The binder covers a patch of D-lyxose ketol-isomerase where hydrophobic side chains from β-strands lie among helices and loops, with charged residues around the edge.

Target sequence: MEAVDFFQKHHFYLPKWAFWSKETWQTKSDLASEIVDKKLGWDITDFGLGNFEKYGLLLFTIRNGIFGRENTKPYAEKIMIVREAQVTPWHFHWVKTEDIINRGGGNLIIELSNATVDEQLANSPVHVQIDGITHILNRNEKVILEPGESICLPPYLYHTFYGESETVLVGEVSSVNDDNQDNRFLENLGRFPKIEEDKPLLYSLCNEYPN

Starting minibinder, 70 residues: SWEDSPFGLMVISILEQLVEIAKLMTNPERKKELLDFLFKMLAYFPNNKKGKAVLADLKAVKAKFDAENS

In silico complex, binder last:
């Protein structure tokens, strides 16, 4: 299934340039530079873990501002493709408040934890808004977002998520997004296997530099 | 094998688009960052025919980049 077919199936439409052909891109060099400079468009991550199938995320940044810059958008929007059992590891954001929305497909499973002073998982009850309504959750309770449902994740709230049943189209609406500086991952609490450092031989062969 | 799954083919198609974007970039630091990322992600598709084709194109882009920035 090509990406365009998946989005059409869920009636979620991206900018035309999200699906431009190779030939079209070759005529749009100024736009390509602007997209890259604004950090818009497709992104793929394995979170540095080297196991994309289990710990990976495919996303598209539709709109964003520039953090700390006056007269830019104060908000961002992303769309994510989250597979069944494909995990985004535990993390929180220092600055960003975000709403996560199930836009269609399977269910989105979210686990939550308050952060301790030392930025670890706390055992205290979690206060969160689901579809605008306050819920108080025990530490080990999972949130299940069915299509159309949403949750607000304020700063300093640890979360991890993955799809259930089938692939999920997941929306994110937030304040200005900075994926380079506003993500605090819980690296040392291994709900998931740590991957080996010194990554696959293919990268070494492809670079031909002495390291 | 997941690299031949519908999801795997979707990821490869997006990586192909990102290679095209990389060809058009002019800022060398940002271009290097994107090229390094693309090599990392294409390593997940070592046995997929389209994945191999995209990797070959990426290698040509990298070689041209290195020649221009050496």
């Amino acid at each position: 299934m090509e990406a365009v077919d998946f989005f059409q199936k869920h009636h979620f439409y991206l900018p035309k340039w999200a699906f431009w052909s190779k030939e079209t891109w070759q005529t749009k060099s100024d736009l390509a530079s602007e997209i890259v400079d604004k950090k818009l468009g497709w992104d793929i991550t394995d979170f540095g873990l080297g196991n994309f199938e289990k710990y990976g995320l495919l996303l598209f940044t539709i709109r964003n501002g520039i953090f700390g810059r006056e007269n830019t958008k104060p908000y961002a929007e992303k769309i994510m493709i989250v597979r069944e059992a494909q995990v985004t590891p535990w993390h929180f954001h220092w600055v960003k408040t975000e709403d996560i929305i199930n836009r269609g497909g399977g269910n989105l499973i979210i686990e939550l934890s308050n952060a301790t002073v030392d930025e670890q998982l706390a055992n205290s009850p979690v206060h969160v808004q689901i579809d605008g309504i306050t819920h108080i959750l025990n530490r080990n309770e999972k949130v299940i977002l069915e299509p159309g449902e949403s949750i607000c994740l304020p700063p300093y709230l640890y979360h991890t998520f993955y799809g259930e049943s089938e692939t999920v189209l997941v929306g994110e609406v937030s304040s200005v997004n900075d994926d380079n500086q506003d993500n605090r991952f819980l690296e040392n609490l291994g709900r998931f296997p740590k991957i080996e450092e010194d990554k696959p031989l293919l990268y070494s062969l492809c670079n031909e530099y002495p390291n | 094998s997941w690299e031949d799954s519908p999801f795997g083919l979707m990821v490869i198609s997006i990586l192909e688009q990102l290679v095209e974007i990389a060809k058009l970039m002019t800022n060398p630091e940002r271009k290097k960052e994107l090229l390094d990322f693309l090599f990392k992600m294409l390593a997940y598709f070592p046995n997929n025919k389209k994945g191999k084709a995209v990797l070959a194109d990426l290698k040509a882009v990298k070689a041209k980049f290195d020649a221009e920035n050496s």

Every structure and every change in binding described here comes from computer prediction, with nothing measured in the lab.

At the start, the binder's first helix runs from target F52 and I81, across W42, I44 and L58, to the helical region around W25 and A32. Its second helix lies against target I44, D46 and F52. Each design makes one mutation in the running best, initially the starting binder, and only improvements are carried forward.

Does F7→I strengthen predicted binding to the target? No, modelled binding gets weaker. On the binder's first helix, F7 rests against target F52, I81 and R83, while isoleucine reaches only R83. The shorter, branched side chain probably cannot span the space that the flat ring fills, so F7 stays.

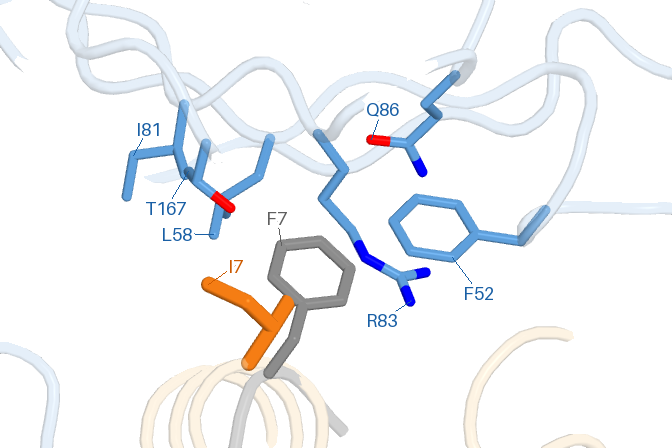
Binder F7→I, with the old side chain in gray, the new one in orange, and target residues including F52, I81 and R83 in blue. Only one of the repeated predictions is pictured each time, with dashes for its possible hydrogen bonds; some don't hold up in repeat predictions, and the text doesn't count them.

Is L15→E expected to increase the binder's affinity? No; a decrease is expected. Leucine on the first helix sits against target I44, which glutamate only grazes. Binder Q17 gains hydrogen bonds, but binder W2 and V11 lose target F52, and the salt bridge from binder K40 to target D46 breaks. A charge seems poorly suited to this hydrophobic spot.

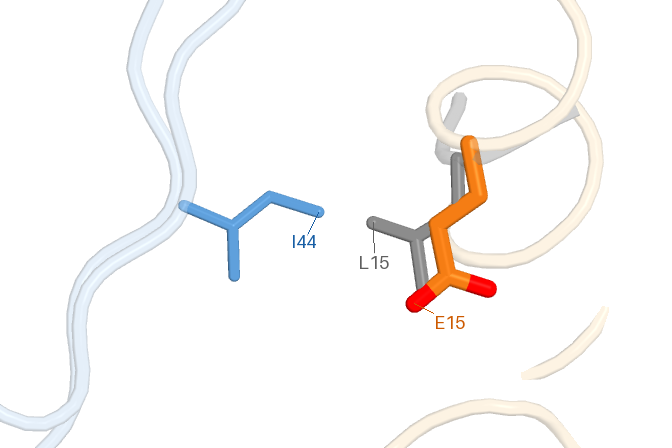
Binder L15→E, shown with target I44.

Weaker or stronger: the binder with L24→E? Weaker, the prediction says. At the end of the first helix, glutamate keeps leucine's contacts with target S29 and A32, and a backbone hydrogen bond to target S33 appears. These contacts do not explain the decline, though holding a charge against this surface may carry a cost.

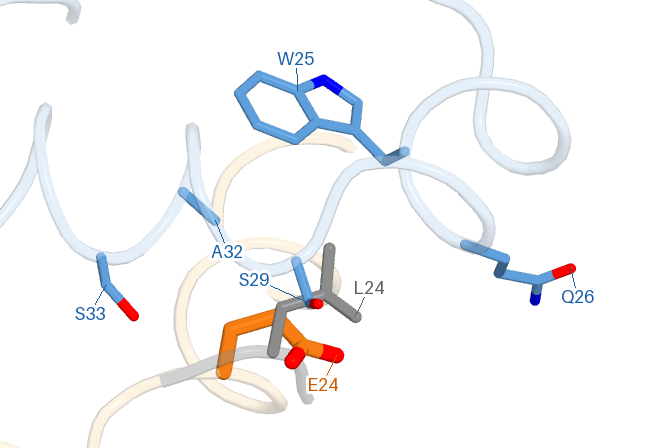
Binder L24→E near target S29, A32 and S33.

How does predicted affinity change with L24→S? It rises, and this design becomes the running best. Serine keeps the contact with target S29 and gives up A32. Along the same helix, binder E16 now meets target K22, binder E20 meets target Q26, and binder Q17 hydrogen-bonds to target W25. Binder K23 is also no longer near the like charge of target K22. Since serine outdoes both leucine and glutamate, a small, neutral side chain may let the helix settle better.

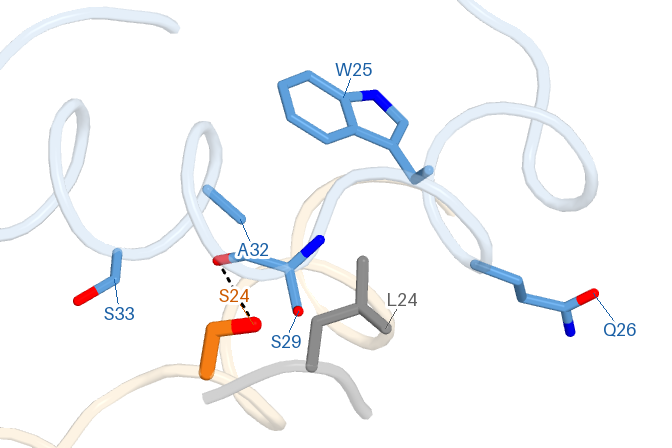
Binder L24→S with target W25, Q26, S29 and A32.

Does K50→R strengthen binding in the model? No, predicted binding gets weaker, and lysine stays. K50, on the binder's third helix, has no consistent contact with the target, whereas arginine forms a salt bridge with target E2. That pairing looks favorable, so the contacts leave this result unexplained.

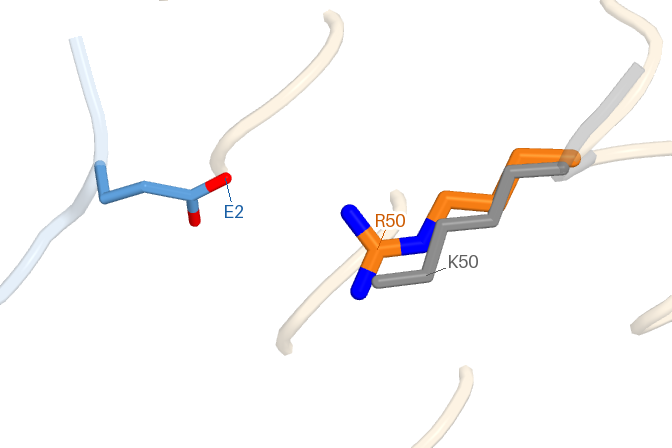
Binder K50→R, shown with target E2.

Is G51→A expected to raise affinity? No; little or no change is expected. Neither residue makes a lasting contact with the target from this third-helix position. Alanine generally favors a helix more than glycine does, but no benefit shows here, and the mutation is not kept.

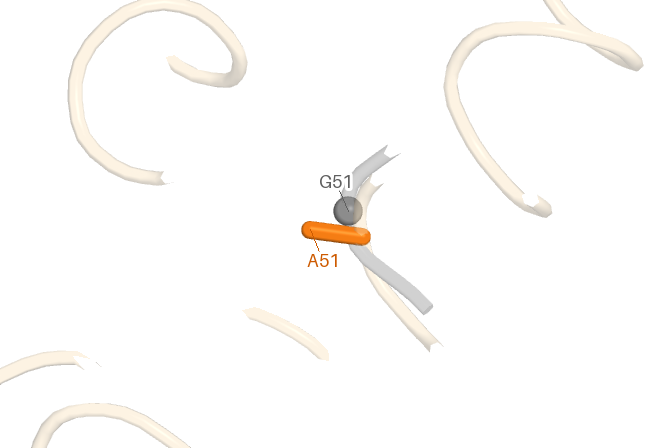
Binder G51→A, with no target residue near enough to be drawn.

Is the binder weaker or stronger with Q17→K? Much weaker, by prediction. In the running best, this first-helix glutamine lies against target W25 and hydrogen-bonds to it and to the backbone of target A18. With lysine, the binder cannot be placed reliably on the target. An amide both donates and accepts hydrogen bonds, while lysine only donates and adds a charge, which may be why it cannot substitute.

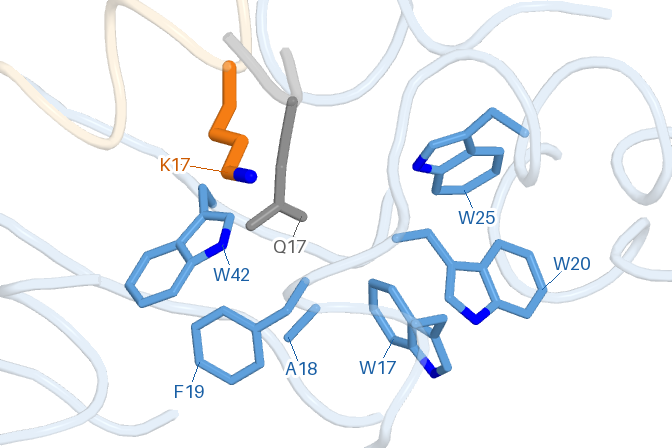
Binder Q17→K among target A18, W20, W25 and W42.

What happens to predicted affinity with F7→M? It falls sharply. The binder's phenylalanine touches target F52 and R83 in the running best, and the methionine design has no dependable binding arrangement. Together with the isoleucine result, this suggests that hydrophobicity alone is not enough and that the rigid aromatic ring matters.

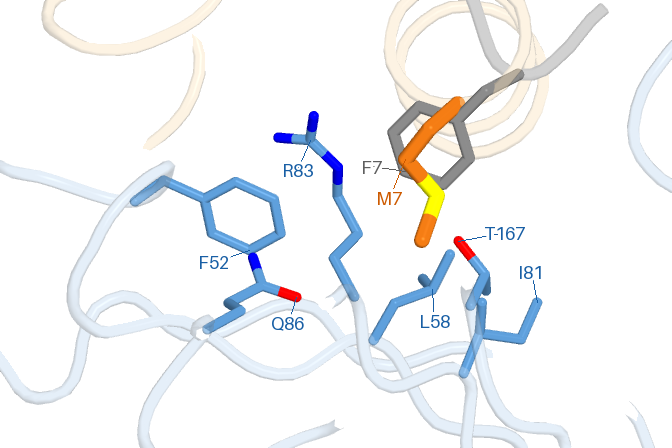
Binder F7→M with target F52, L58, I81 and R83.

Does Y44→M strengthen modelled binding? No, it is predicted to get far weaker. From the second helix, tyrosine hydrogen-bonds to target D46 and to the backbone of the target loop G50, N51 and F52, while lying against all three loop residues. Methionine retains only the F52 contact. Binder W2 also loses target F52, and binder Q17 loses target W25. Tyrosine's ring and hydroxyl probably fasten the binder to this loop in a way methionine cannot.

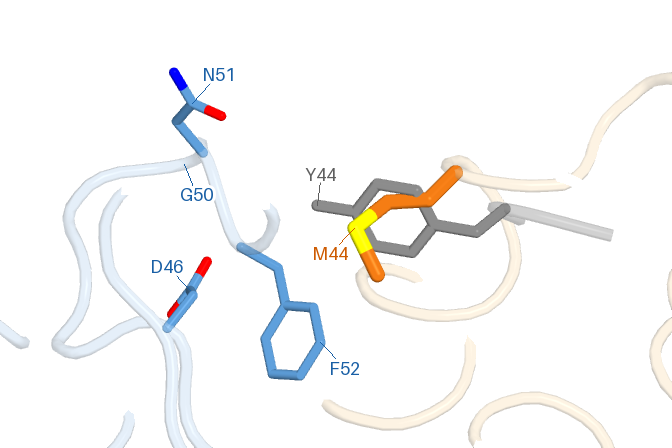
Binder Y44→M beside target D46, G50, N51 and F52.

Should D57→V be expected to increase affinity? No; a large decrease is expected. Aspartate on the third helix forms a salt bridge with target K22, and with valine the binder's position becomes uncertain. Losing the charge pair is a plausible cause, although valine's poor fit to helices could contribute.

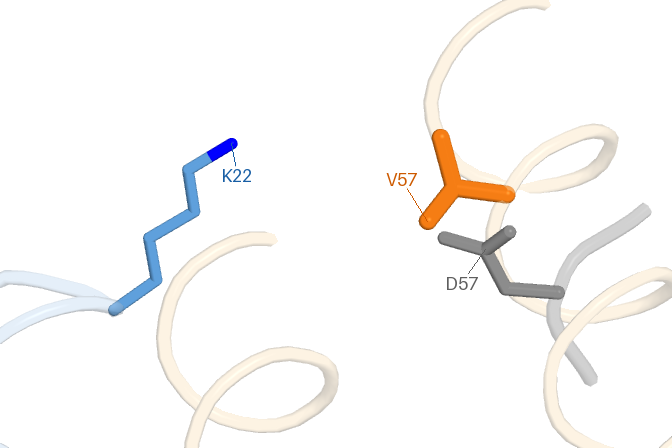
Binder D57→V, shown with target K22.

Weaker or stronger: the binder with L34→K? Stronger in the prediction, so it joins L24→S in the running best. Leucine on the second helix has no steady partner on the target, while lysine just brushes target D43. Elsewhere, binder W2 gains a hydrogen bond to target E53, and binder L9 and M10 reach target E2, although binder P6 and E20 lose target M1 and W25, respectively. A positive charge near the aspartate may help, but the direct contact is light and the other adjustments could matter as much.

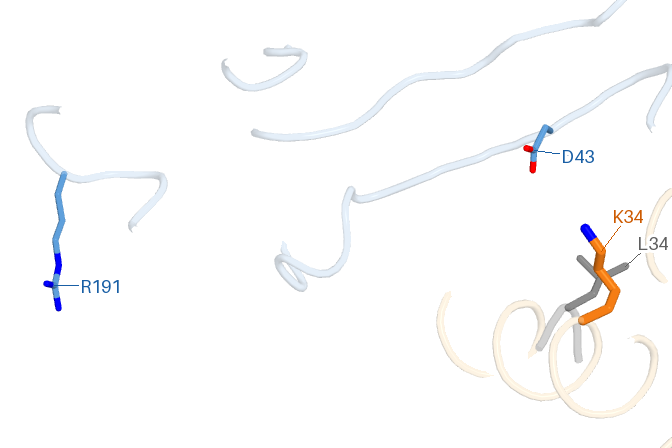
Binder L34→K with target D43 and R191.

How does predicted affinity respond to F7→R? It falls steeply. The ring's contacts with target F52 and R83 disappear, and the binder adopts a different placement in which arginine touches target P74. Like isoleucine and methionine, this flexible, charged residue seems unable to stand in for the ring, and it may also be repelled by target R83.

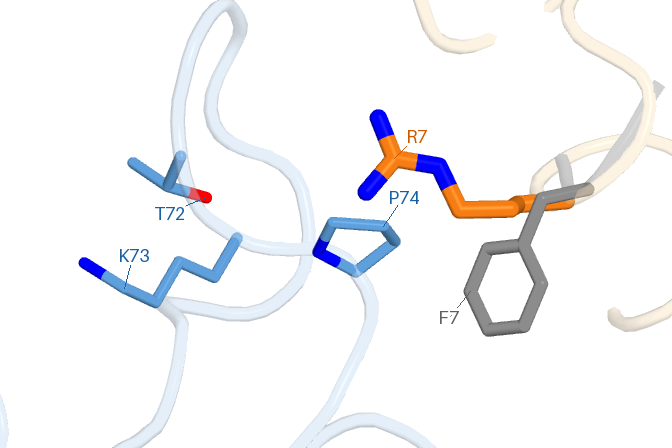
Binder F7→R in an overlay of the two designs, with target T72, K73 and P74.

Does K50→R strengthen predicted binding now that the binder carries K34? Yes, modelled binding strengthens, and this design becomes the running best. Arginine again forms a salt bridge with target E2 where lysine has no regular contact. This time binder P6 and M10 gain backbone hydrogen bonds with target M1, and binder F7 reaches target L58. Some contacts go, including binder M10 with target E2 and binder Q17 with the backbone of target A18. The same salt bridge accompanies a predicted loss in the L34 binder, so the value of this mutation appears to depend on its background.

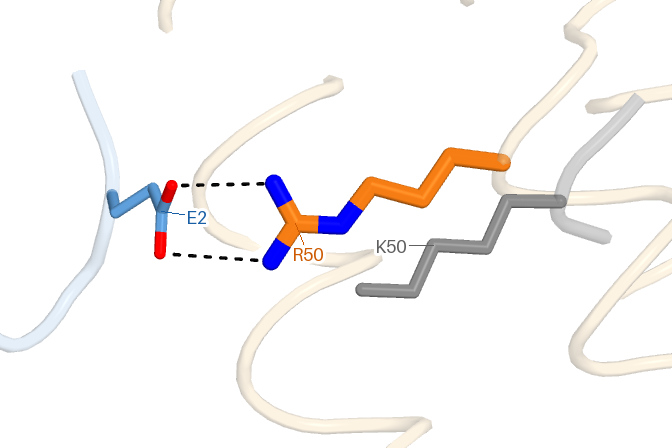
Binder K50→R in the design carrying K34, shown with target E2.

Is I14→W expected to improve affinity? No; a large drop is expected. Isoleucine in the middle of the first helix nestles among target A3, W42, I44 and L58. With tryptophan the binder docks differently, and the new ring meets target P155. The original hydrophobic hollow probably has no room for so large a side chain.

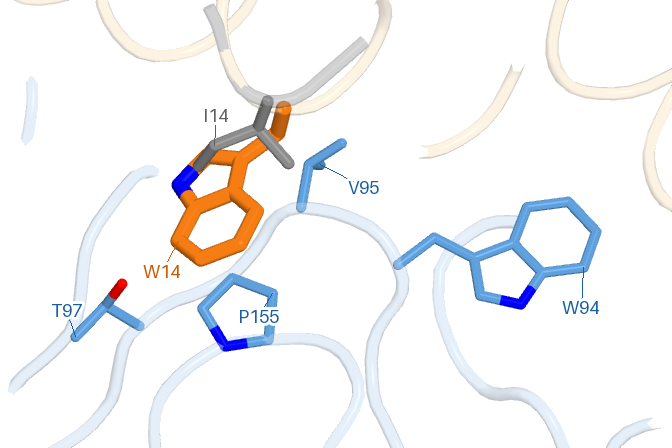
Binder I14→W in an overlay of the two designs, with target W94, V95, T97 and P155.

Does the binder come out weaker or stronger with K40→G? Far weaker, as computed. Lysine on the second helix pairs with target D46, and the glycine design yields no trustworthy placement. Glycine removes the salt bridge and may also loosen the helix, and this design cannot separate the two effects.

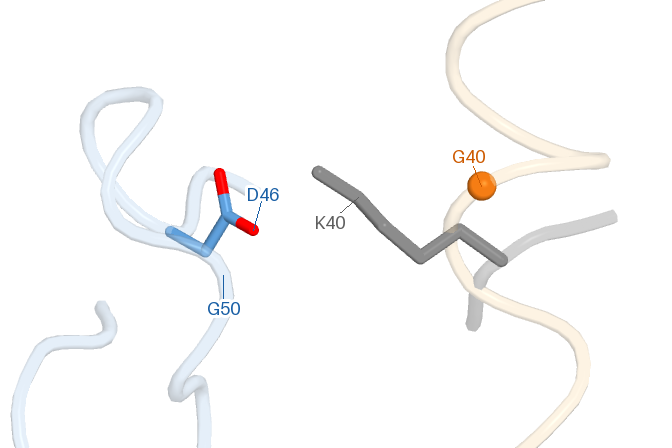
Binder K40→G in an overlay of the two designs, with target D46 and G50.

What does W2→R do to predicted affinity? It holds about steady, so W2 stays. In the loop at the binder's N-terminus, tryptophan lies against target F52 and E53 and hydrogen-bonds to E53. Arginine gives up F52 but stays against E53 and forms a salt bridge with it. Binder I21 and S24 also reach target V36, while binder Q17 loses target F19. The gains and losses seem to cancel.

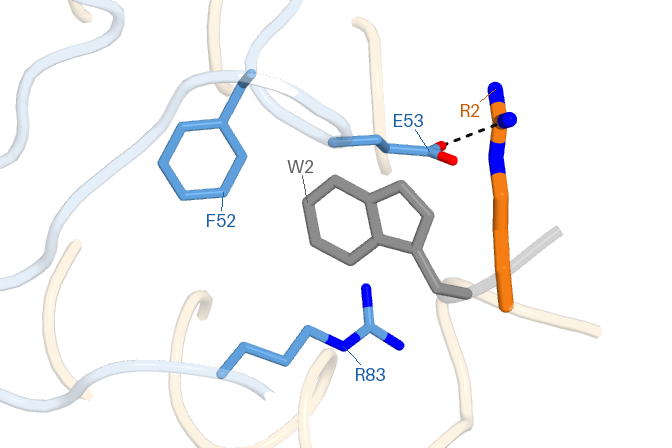
Binder W2→R near target F52, E53 and R83.

Does V11→M strengthen computed binding? No, predicted binding gets much weaker. Valine on the first helix fits against target F52 and L58. With methionine the binder shifts, the new side chain meets target F67 and V95, and binder W2 loses its hold on target F52 and E53. The longer side chain likely overfills a space suited to a compact one.

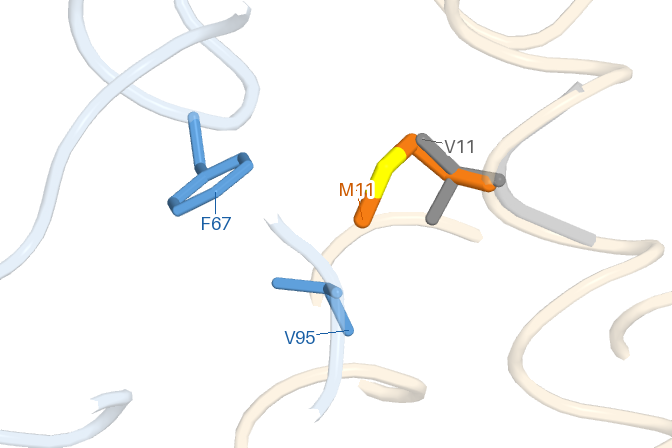
Binder V11→M in an overlay of the two designs, with target F67 and V95.

The best design overall carries L24→S + L34→K + K50→R. It is predicted to bind far better than the starting binder, and its interface is modelled with confidence.

Final sequence: SWEDSPFGLMVISILEQLVEIAKSMTNPERKKEKLDFLFKMLAYFPNNKRGKAVLADLKAVKAKFDAENS

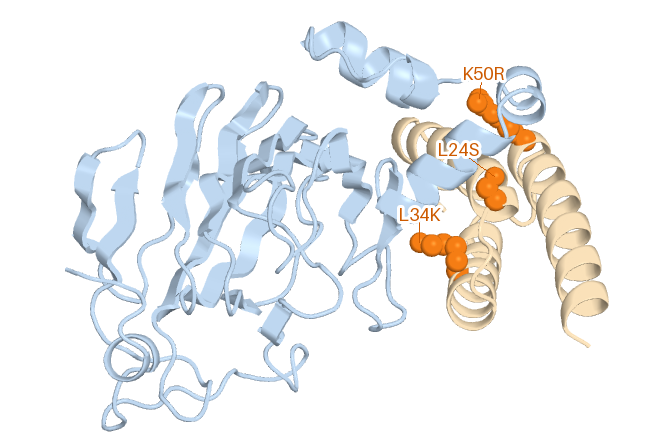
The whole final complex, with the target in pale blue, the binder in pale orange, and the side chains changed by L24→S + L34→K + K50→R as orange spheres.

The predictions favor a binder that covers target W42, I44, F52 and L58 with closely fitted hydrophobic side chains. On the first helix, that means an aromatic ring at position 7, compact branched residues at 11 and 14, and a nonpolar residue at 15. Binder M10, L18, F37 and M41 complete this face in the final model, though no mutation tests them.

Around that core, the predictions favor specific polar partners. Binder Q17 hydrogen-bonds to target W25 and nearby backbone, binder Y44 holds the target's F52 loop, and a small, neutral serine suits binder position 24. Complementary charges line the edge of the final model: binder K34 with target D43, binder K40 with target D46, binder D57 with target K22, and binder R50 with target E2. That arginine helps only in the design that already has K34. Binder position 2 accepts tryptophan or arginine, and position 51 glycine or alanine.

The changes to avoid in the binder, according to these predictions, are extra bulk at 11 or 14, loss of the ring at 7 or 44, a negative charge at 15 or 24, a positive charge at 7 or 17, and removal of the charged side chains at 40 or 57.